# Changing a minibinder against CsoR, trial by trial

The target is the bacterial copper-sensing transcriptional repressor CsoR.

Target sequence: MSTHTTHPEIIRRLKRADGHLQSVIKMLEDGRGCLETTQQLHAVERAITNAKNTLVHDHIDHCFDESLFEKGAIEARVLMEEFKAITKYL

Starting binder: GLSRRERRRNRRRRYILYRLLRFVIRVYYDEEGAEREMRRYIRRIRDPSMRHIARFFYRMVVALKRRGGEEAEEIFRGLLEPIIDLAEAL

Predicted starting complex, target first:
């Protein structure tokens, strides 16, 4: 948990996307053009998606390792179900 | 429904997962050059999510091949199912 140096970066990216989203909301309130507003909202969507994917990639890299094989086939099956569950979000 | 872009991405991801299935089998049964070929293939994967998934399977199958024995083979057979399930879910 505390060894995940990517979490502070993910949090920073999410905070920036939040600020960008607030700007998009203001654009809508101000009646800015549809295309311009959509382009900005699209950028926010991509930023959030990228942050989510980074979180999942970090989980794959740090929470599933070969040392779990020392626990045996039953525990490996449980690990694989967890892997399947998280990768659905990618 | 899925957008046209999402359907195209899912088709590419499904293709990668079936390629990984073949690589995992080839590596586990110690086909000459399979490990190096799999590493080379993984480096060419442009989709970051698929690349993280591929590296996970590479680490697991190499460890299982090195361990060997009846338990390793049982775990290996269980490893194939998540790959298939993920591909079929796309």
């Amino acid at each position: 948990m505390s060894t995940h140096t990517t979490h502070p970066e993910i949090i920073r990216r999410l905070k920036r996307a939040d600020g960008h989203l607030q700007s998009v909301i203001k654009m809508l309130e101000d009646g800015r053009g549809c295309l311009e507003t959509t382009q900005q909202l699209h950028a926010v969507e991509r930023a959030i998606t990228n942050a989510k994917n980074t979180l999942v990639h970090d989980h794959i890299d740090h929470c599933f390792d070969e040392s779990l094989f020392e626990k045996g086939a039953i525990e490996a099956r449980v690990l694989m179900e967890e892997f399947k569950a998280i990768t659905k979000y990618l | 429904g899925l957008s046209r872009r999402e359907r195209r991405r899912n088709r590419r991801r499904r293709y990668i997962l079936y390629r990984l299935l073949r690589f995992v089998i080839r590596v586990y049964y110690d086909e000459e050059g399979a490990e190096r070929e799999m590493r080379r293939y993984i480096r060419r994967i442009r989709d970051p999510s698929m690349r993280h998934i591929a590296r996970f399977f590479y680490r697991m199958v190499v460890a299982l091949k090195r361990r060997g024995g009846e338990e390793a083979e049982e775990i290996f057979r269980g490893l194939l199912e998540p790959i298939i399930d993920l591909a079929e879910a796309l």

Every structure and outcome here comes from computational prediction, not from measurement.

## Trial 1: D85->Y

D85, on the binder's helix 4, forms a salt bridge with target K84. Changing it to tyrosine leaves predicted binding about the same, so the starting design remains the reference, the best design so far. The ring rests against K84, perhaps making up for the lost charge pairing.

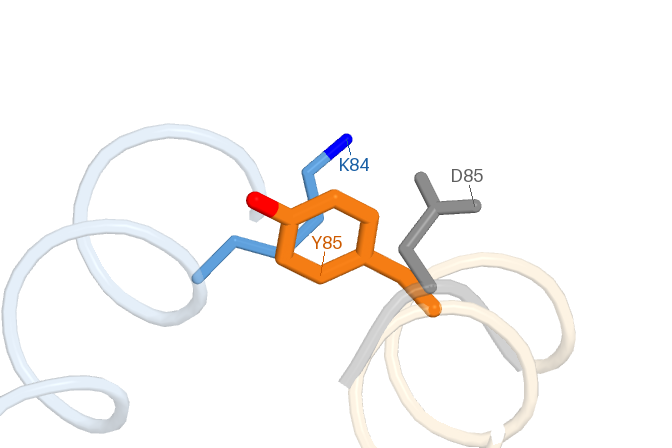
D85->Y beside target K84, with the old side chain gray, the new one orange and target residues blue. In every panel, a dashed line is a polar contact in that particular model; the text goes by what most predictions agree on, which may be fewer bonds.

## Trial 2: P82->L

P82 on helix 4 touches target M80 and K84. Leucine here is predicted to be highly beneficial for binding and joins the reference. It keeps both contacts and also reaches target F83. It probably fills this greasy patch more fully, and removing proline may steady the helix.

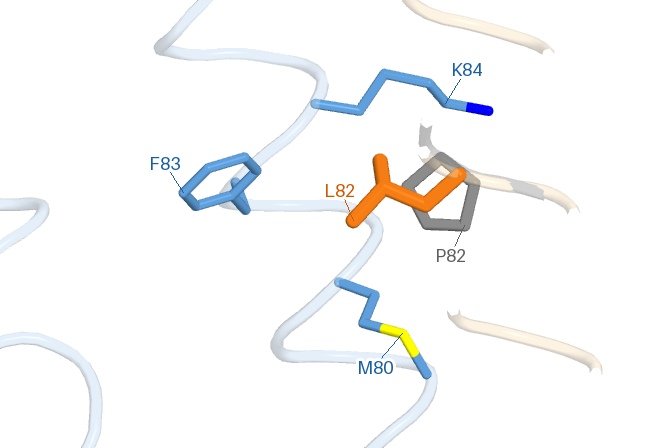
P82->L with target M80, F83 and K84.

## Trial 3: R13->V and E71->R

R13 on helix 1 hydrogen-bonds to the backbone of target L90. E71 on helix 4 touches target G72 and bonds to the backbone of A73. The variant performs worse than the reference in prediction and is dropped. Both hydrogen bonds disappear, although R71 still meets G72. Either change could be responsible.

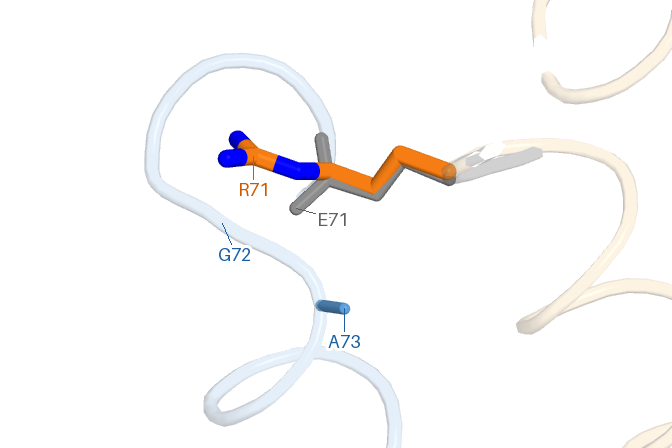
E71->R with target G72 and A73.

## Trial 4: L86->I

L86 on helix 4 leans on target K84. With isoleucine, computed binding is on par with the reference, which stays. I86 touches target F83 instead, apparently trading one contact for another of similar worth.

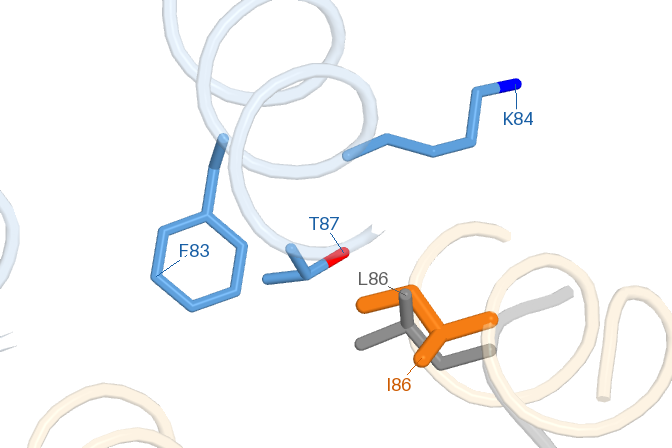
L86->I with target F83, K84 and T87.

## Trial 5: F56->M and F57->I

Both helix 3 phenylalanines touch target F83, and F56 also meets target F64. Predicted binding moves sharply downward, and the pair is discarded. M56 keeps those partners and adds target I60, but I57 has no stable contact. Rings probably fit this aromatic surface better, though the two effects cannot be separated.

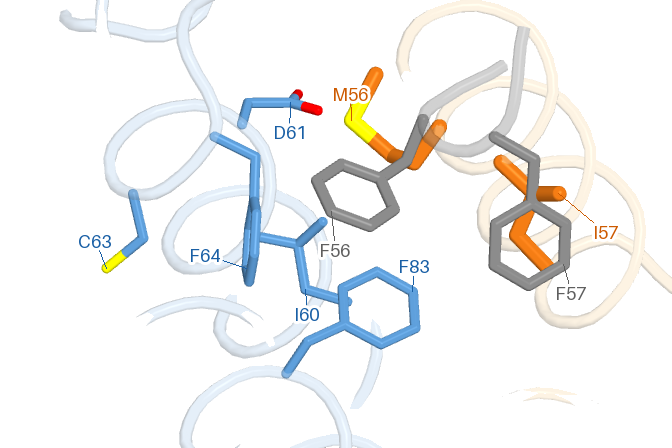
F56->M and F57->I near target I60, F64 and F83.

## Trial 6: H52->A

H52 on helix 3 lies against target H57 and hydrogen-bonds to target D61. Alanine leaves modelled binding essentially unchanged, and the reference stands. A52 touches target H57 and I60, suggesting that the hydrogen bond is dispensable.

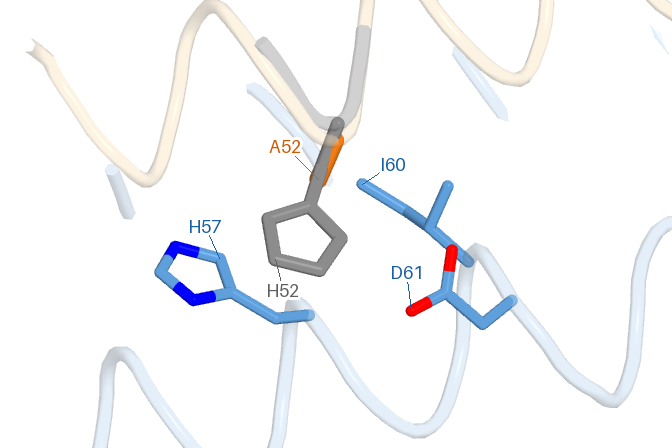
H52->A with target H57, I60 and D61.

## Trial 7: E71->L and L82->I

On helix 4, E71 contacts target G72 and A73, while L82 sits against target M80, F83 and K84. Together the changes are predicted to be neutral and are not kept. Each new residue retains its predecessor's partners, so position 82 seems to accept either hydrophobic shape.

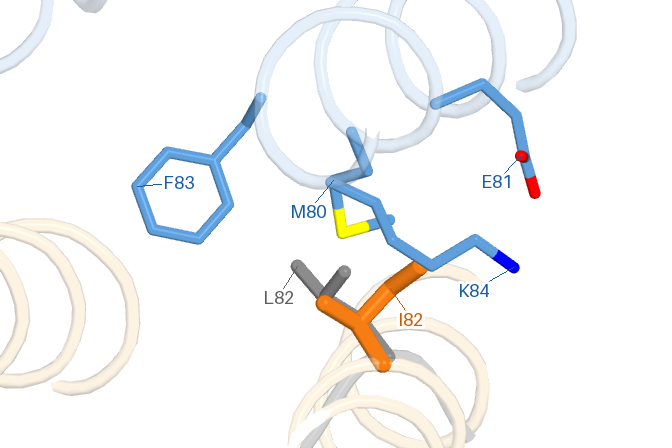
L82->I near target M80, F83 and K84.

## Trial 8: I53->Y and M60->L

On helix 3, I53 nestles against target F83 and T87, while M60 has no consistent partner in the reference. This variant is predicted to perform far worse and is set aside. It cannot be placed reliably on the target, so its contacts are unknown. Tyrosine may be too bulky, but M60->L could also contribute.

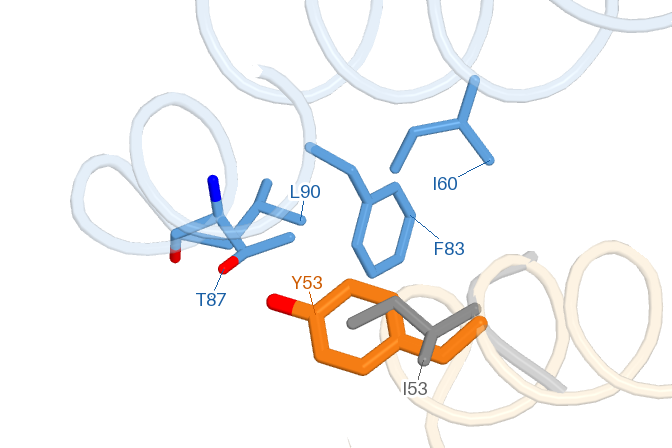
I53->Y with target I60, F83, T87 and L90.

## Trial 9: S49->T

S49 on helix 3 touches target H57 and L90 and hydrogen-bonds to that histidine. Expected binding with threonine is far worse than the reference's, so serine stays. T49 keeps the bond and the L90 contact but loses the packing against H57. That hardly explains so large a drop; threonine's branched side chain may sit poorly in this part of the helix.

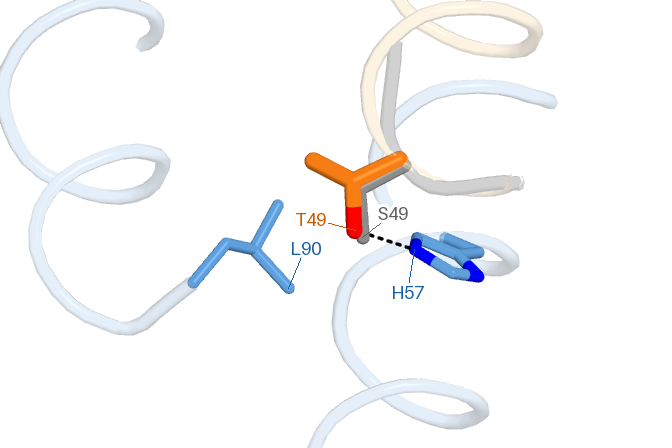
S49->T with target H57 and L90.

## Trial 10: F56->D and L86->F

Binder F56 contacts target F64 and F83, and binder L86 meets target K84. Predicted binding falls steeply, and neither change is kept. No dependable bound structure emerges. A charge against those target rings is a plausible cause, although the larger residue at 86 may share the blame.

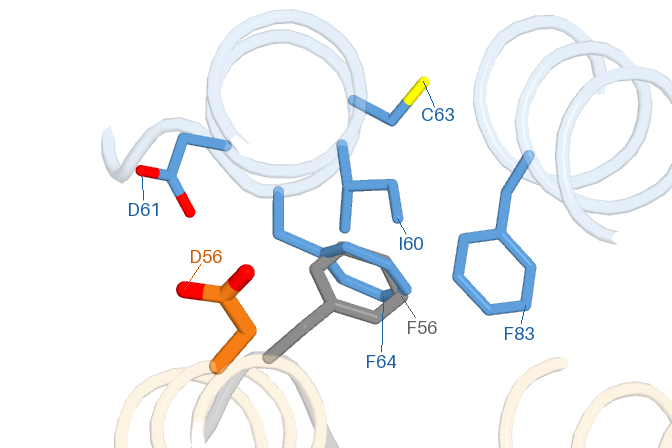
F56->D near target D61, F64 and F83.

## Trial 11: L79->F

The binder's L79, on helix 4, touches target M80. Phenylalanine leaves computed binding much as it was, so the reference holds. The ring meets the same methionine, suggesting room for extra bulk but little reward.

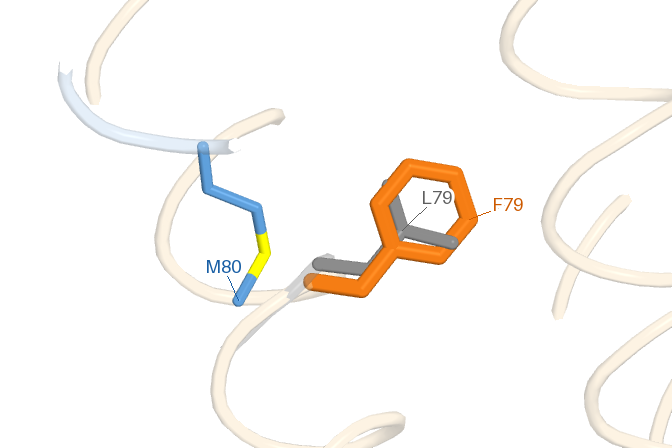
Binder L79->F beside target M80.

## Trial 12: S49->D and G78->A

Binder S49 contacts target H57 and L90, while G78 on helix 4 only grazes target M80. The pair is expected to be neutral for binding and is not adopted. D49 keeps the H57 hydrogen bond and the L90 contact, and A78 reaches target R77 and M80. Binder R13 loses its bond to the target, so gains and losses may cancel.

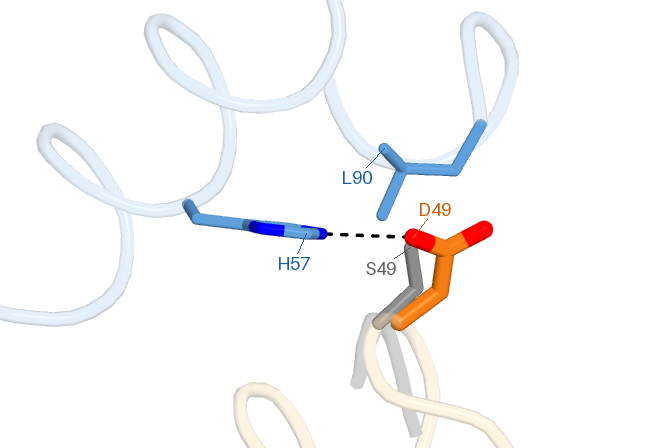
S49->D with target H57 and L90.

## Trial 13: F56->K and L86->W

In the reference, F56 lies against target F64 and F83, and L86 against target K84. The modelled variant performs far worse and is dropped. K56 gains a salt bridge to target D61 but leaves F83, while W86 spreads across target F83, T87 and L90. These new contacts may not compensate for the missing ring at 56, or tryptophan may crowd its neighbours.

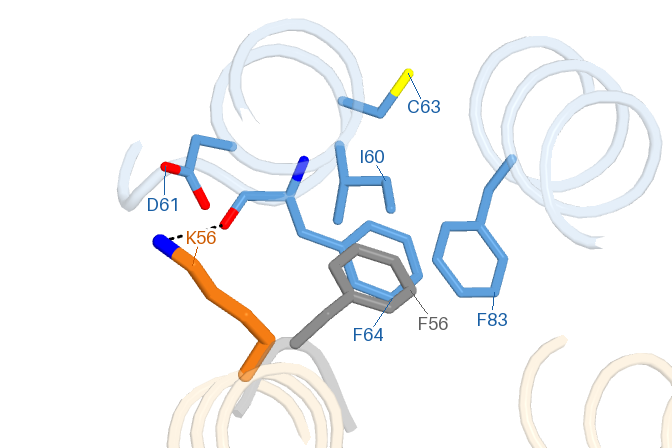
F56->K near target D61, F64 and F83.

## Trial 14: H52->S and I53->Q

Binder H52 contacts target H57 and D61, and its neighbour I53 touches target F83 and T87. Predicted binding after both changes is far worse, and the reference stays. The variant's position on the target is uncertain. Since alanine is tolerated at 52, polar glutamine at 53 is the likelier culprit, though it is not tested alone.

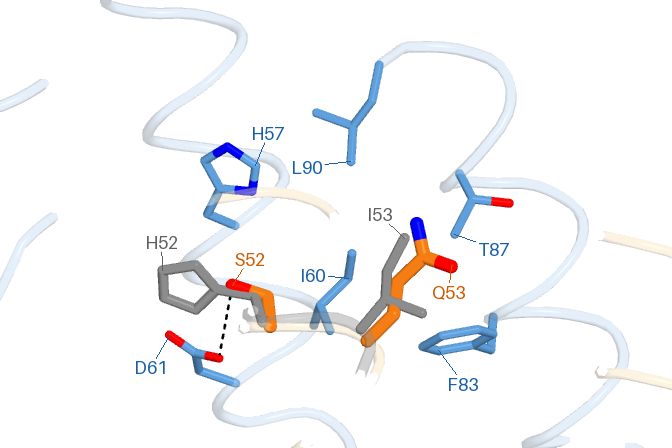
H52->S and I53->Q near target H57, D61, F83 and T87.

## Trial 15: D30->G and L86->M

D30 sits in a binder loop with no lasting target contact, and L86 touches target K84. Predicted binding moves upward, and both changes enter the reference. M86 lies against target F83 and T87, where its flexible chain may settle more easily. G30 still has no steady partner, but an indirect effect remains possible.

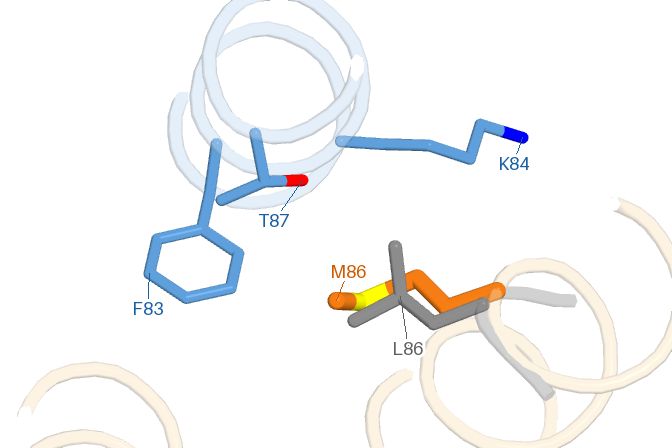
L86->M with target F83, K84 and T87.

## Trial 16: P48->Q and R67->L

At opposite ends of helix 3, P48 just brushes target H57 and R67 hydrogen-bonds to the backbone of target F69. The changes strengthen predicted binding, and both are kept. Q48 now rests against H57, and L67 against F69. Better packing at either end could explain the gain, as could removing the proline.

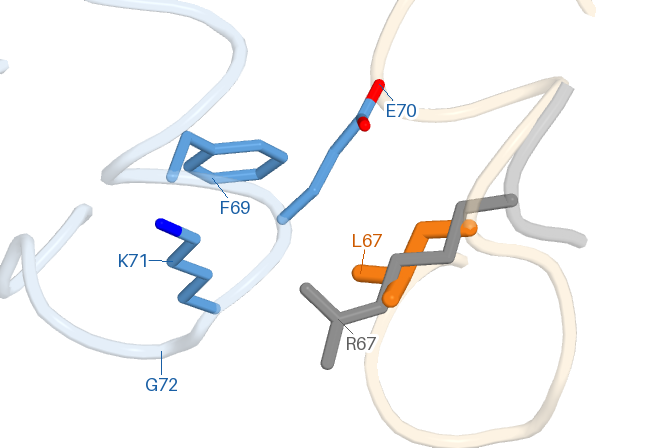
R67->L with target F69, E70, K71 and G72.

## The resulting design

The best design carries D30->G, P48->Q, R67->L, P82->L and L86->M. It is predicted to bind far better than the start, with a confidently modelled interface.

Final sequence: GLSRRERRRNRRRRYILYRLLRFVIRVYYGEEGAEREMRRYIRRIRDQSMRHIARFFYRMVVALKRLGGEEAEEIFRGLLELIIDMAEAL

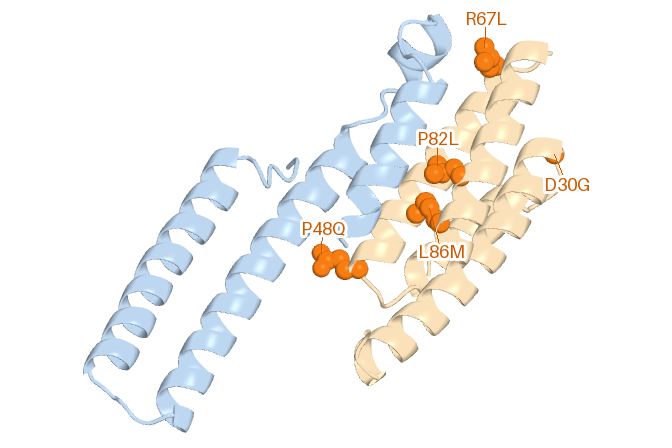
The final complex, with the target pale blue, the binder pale orange and changed side chains as orange spheres.

## What CsoR wants from a binder

The predictions favor a hydrophobic face on helices 3 and 4, centred on target F83. Binder I53, F56, F57, L82 and M86 all touch that ring. Leucine at 82 is the only gain traced to a single change, and isoleucine appears acceptable there too. Paired changes point to an aliphatic residue at 53, aromatic rings at 56 and 57, and methionine at 86.

Around this core, the favored design covers target F69 with nonpolar residues, including L67, and meets target H57 with Q48 and S49. Binder R59, R66 and D85 pair with target E66, E70 and K84, respectively, although the last of these salt bridges appears replaceable.

The predictions argue against proline at 82 and threonine at 49. Variants with a charge at 56, or tyrosine or glutamine at 53, also fare far worse, as do those with an aromatic residue at 86, though each carries a second change.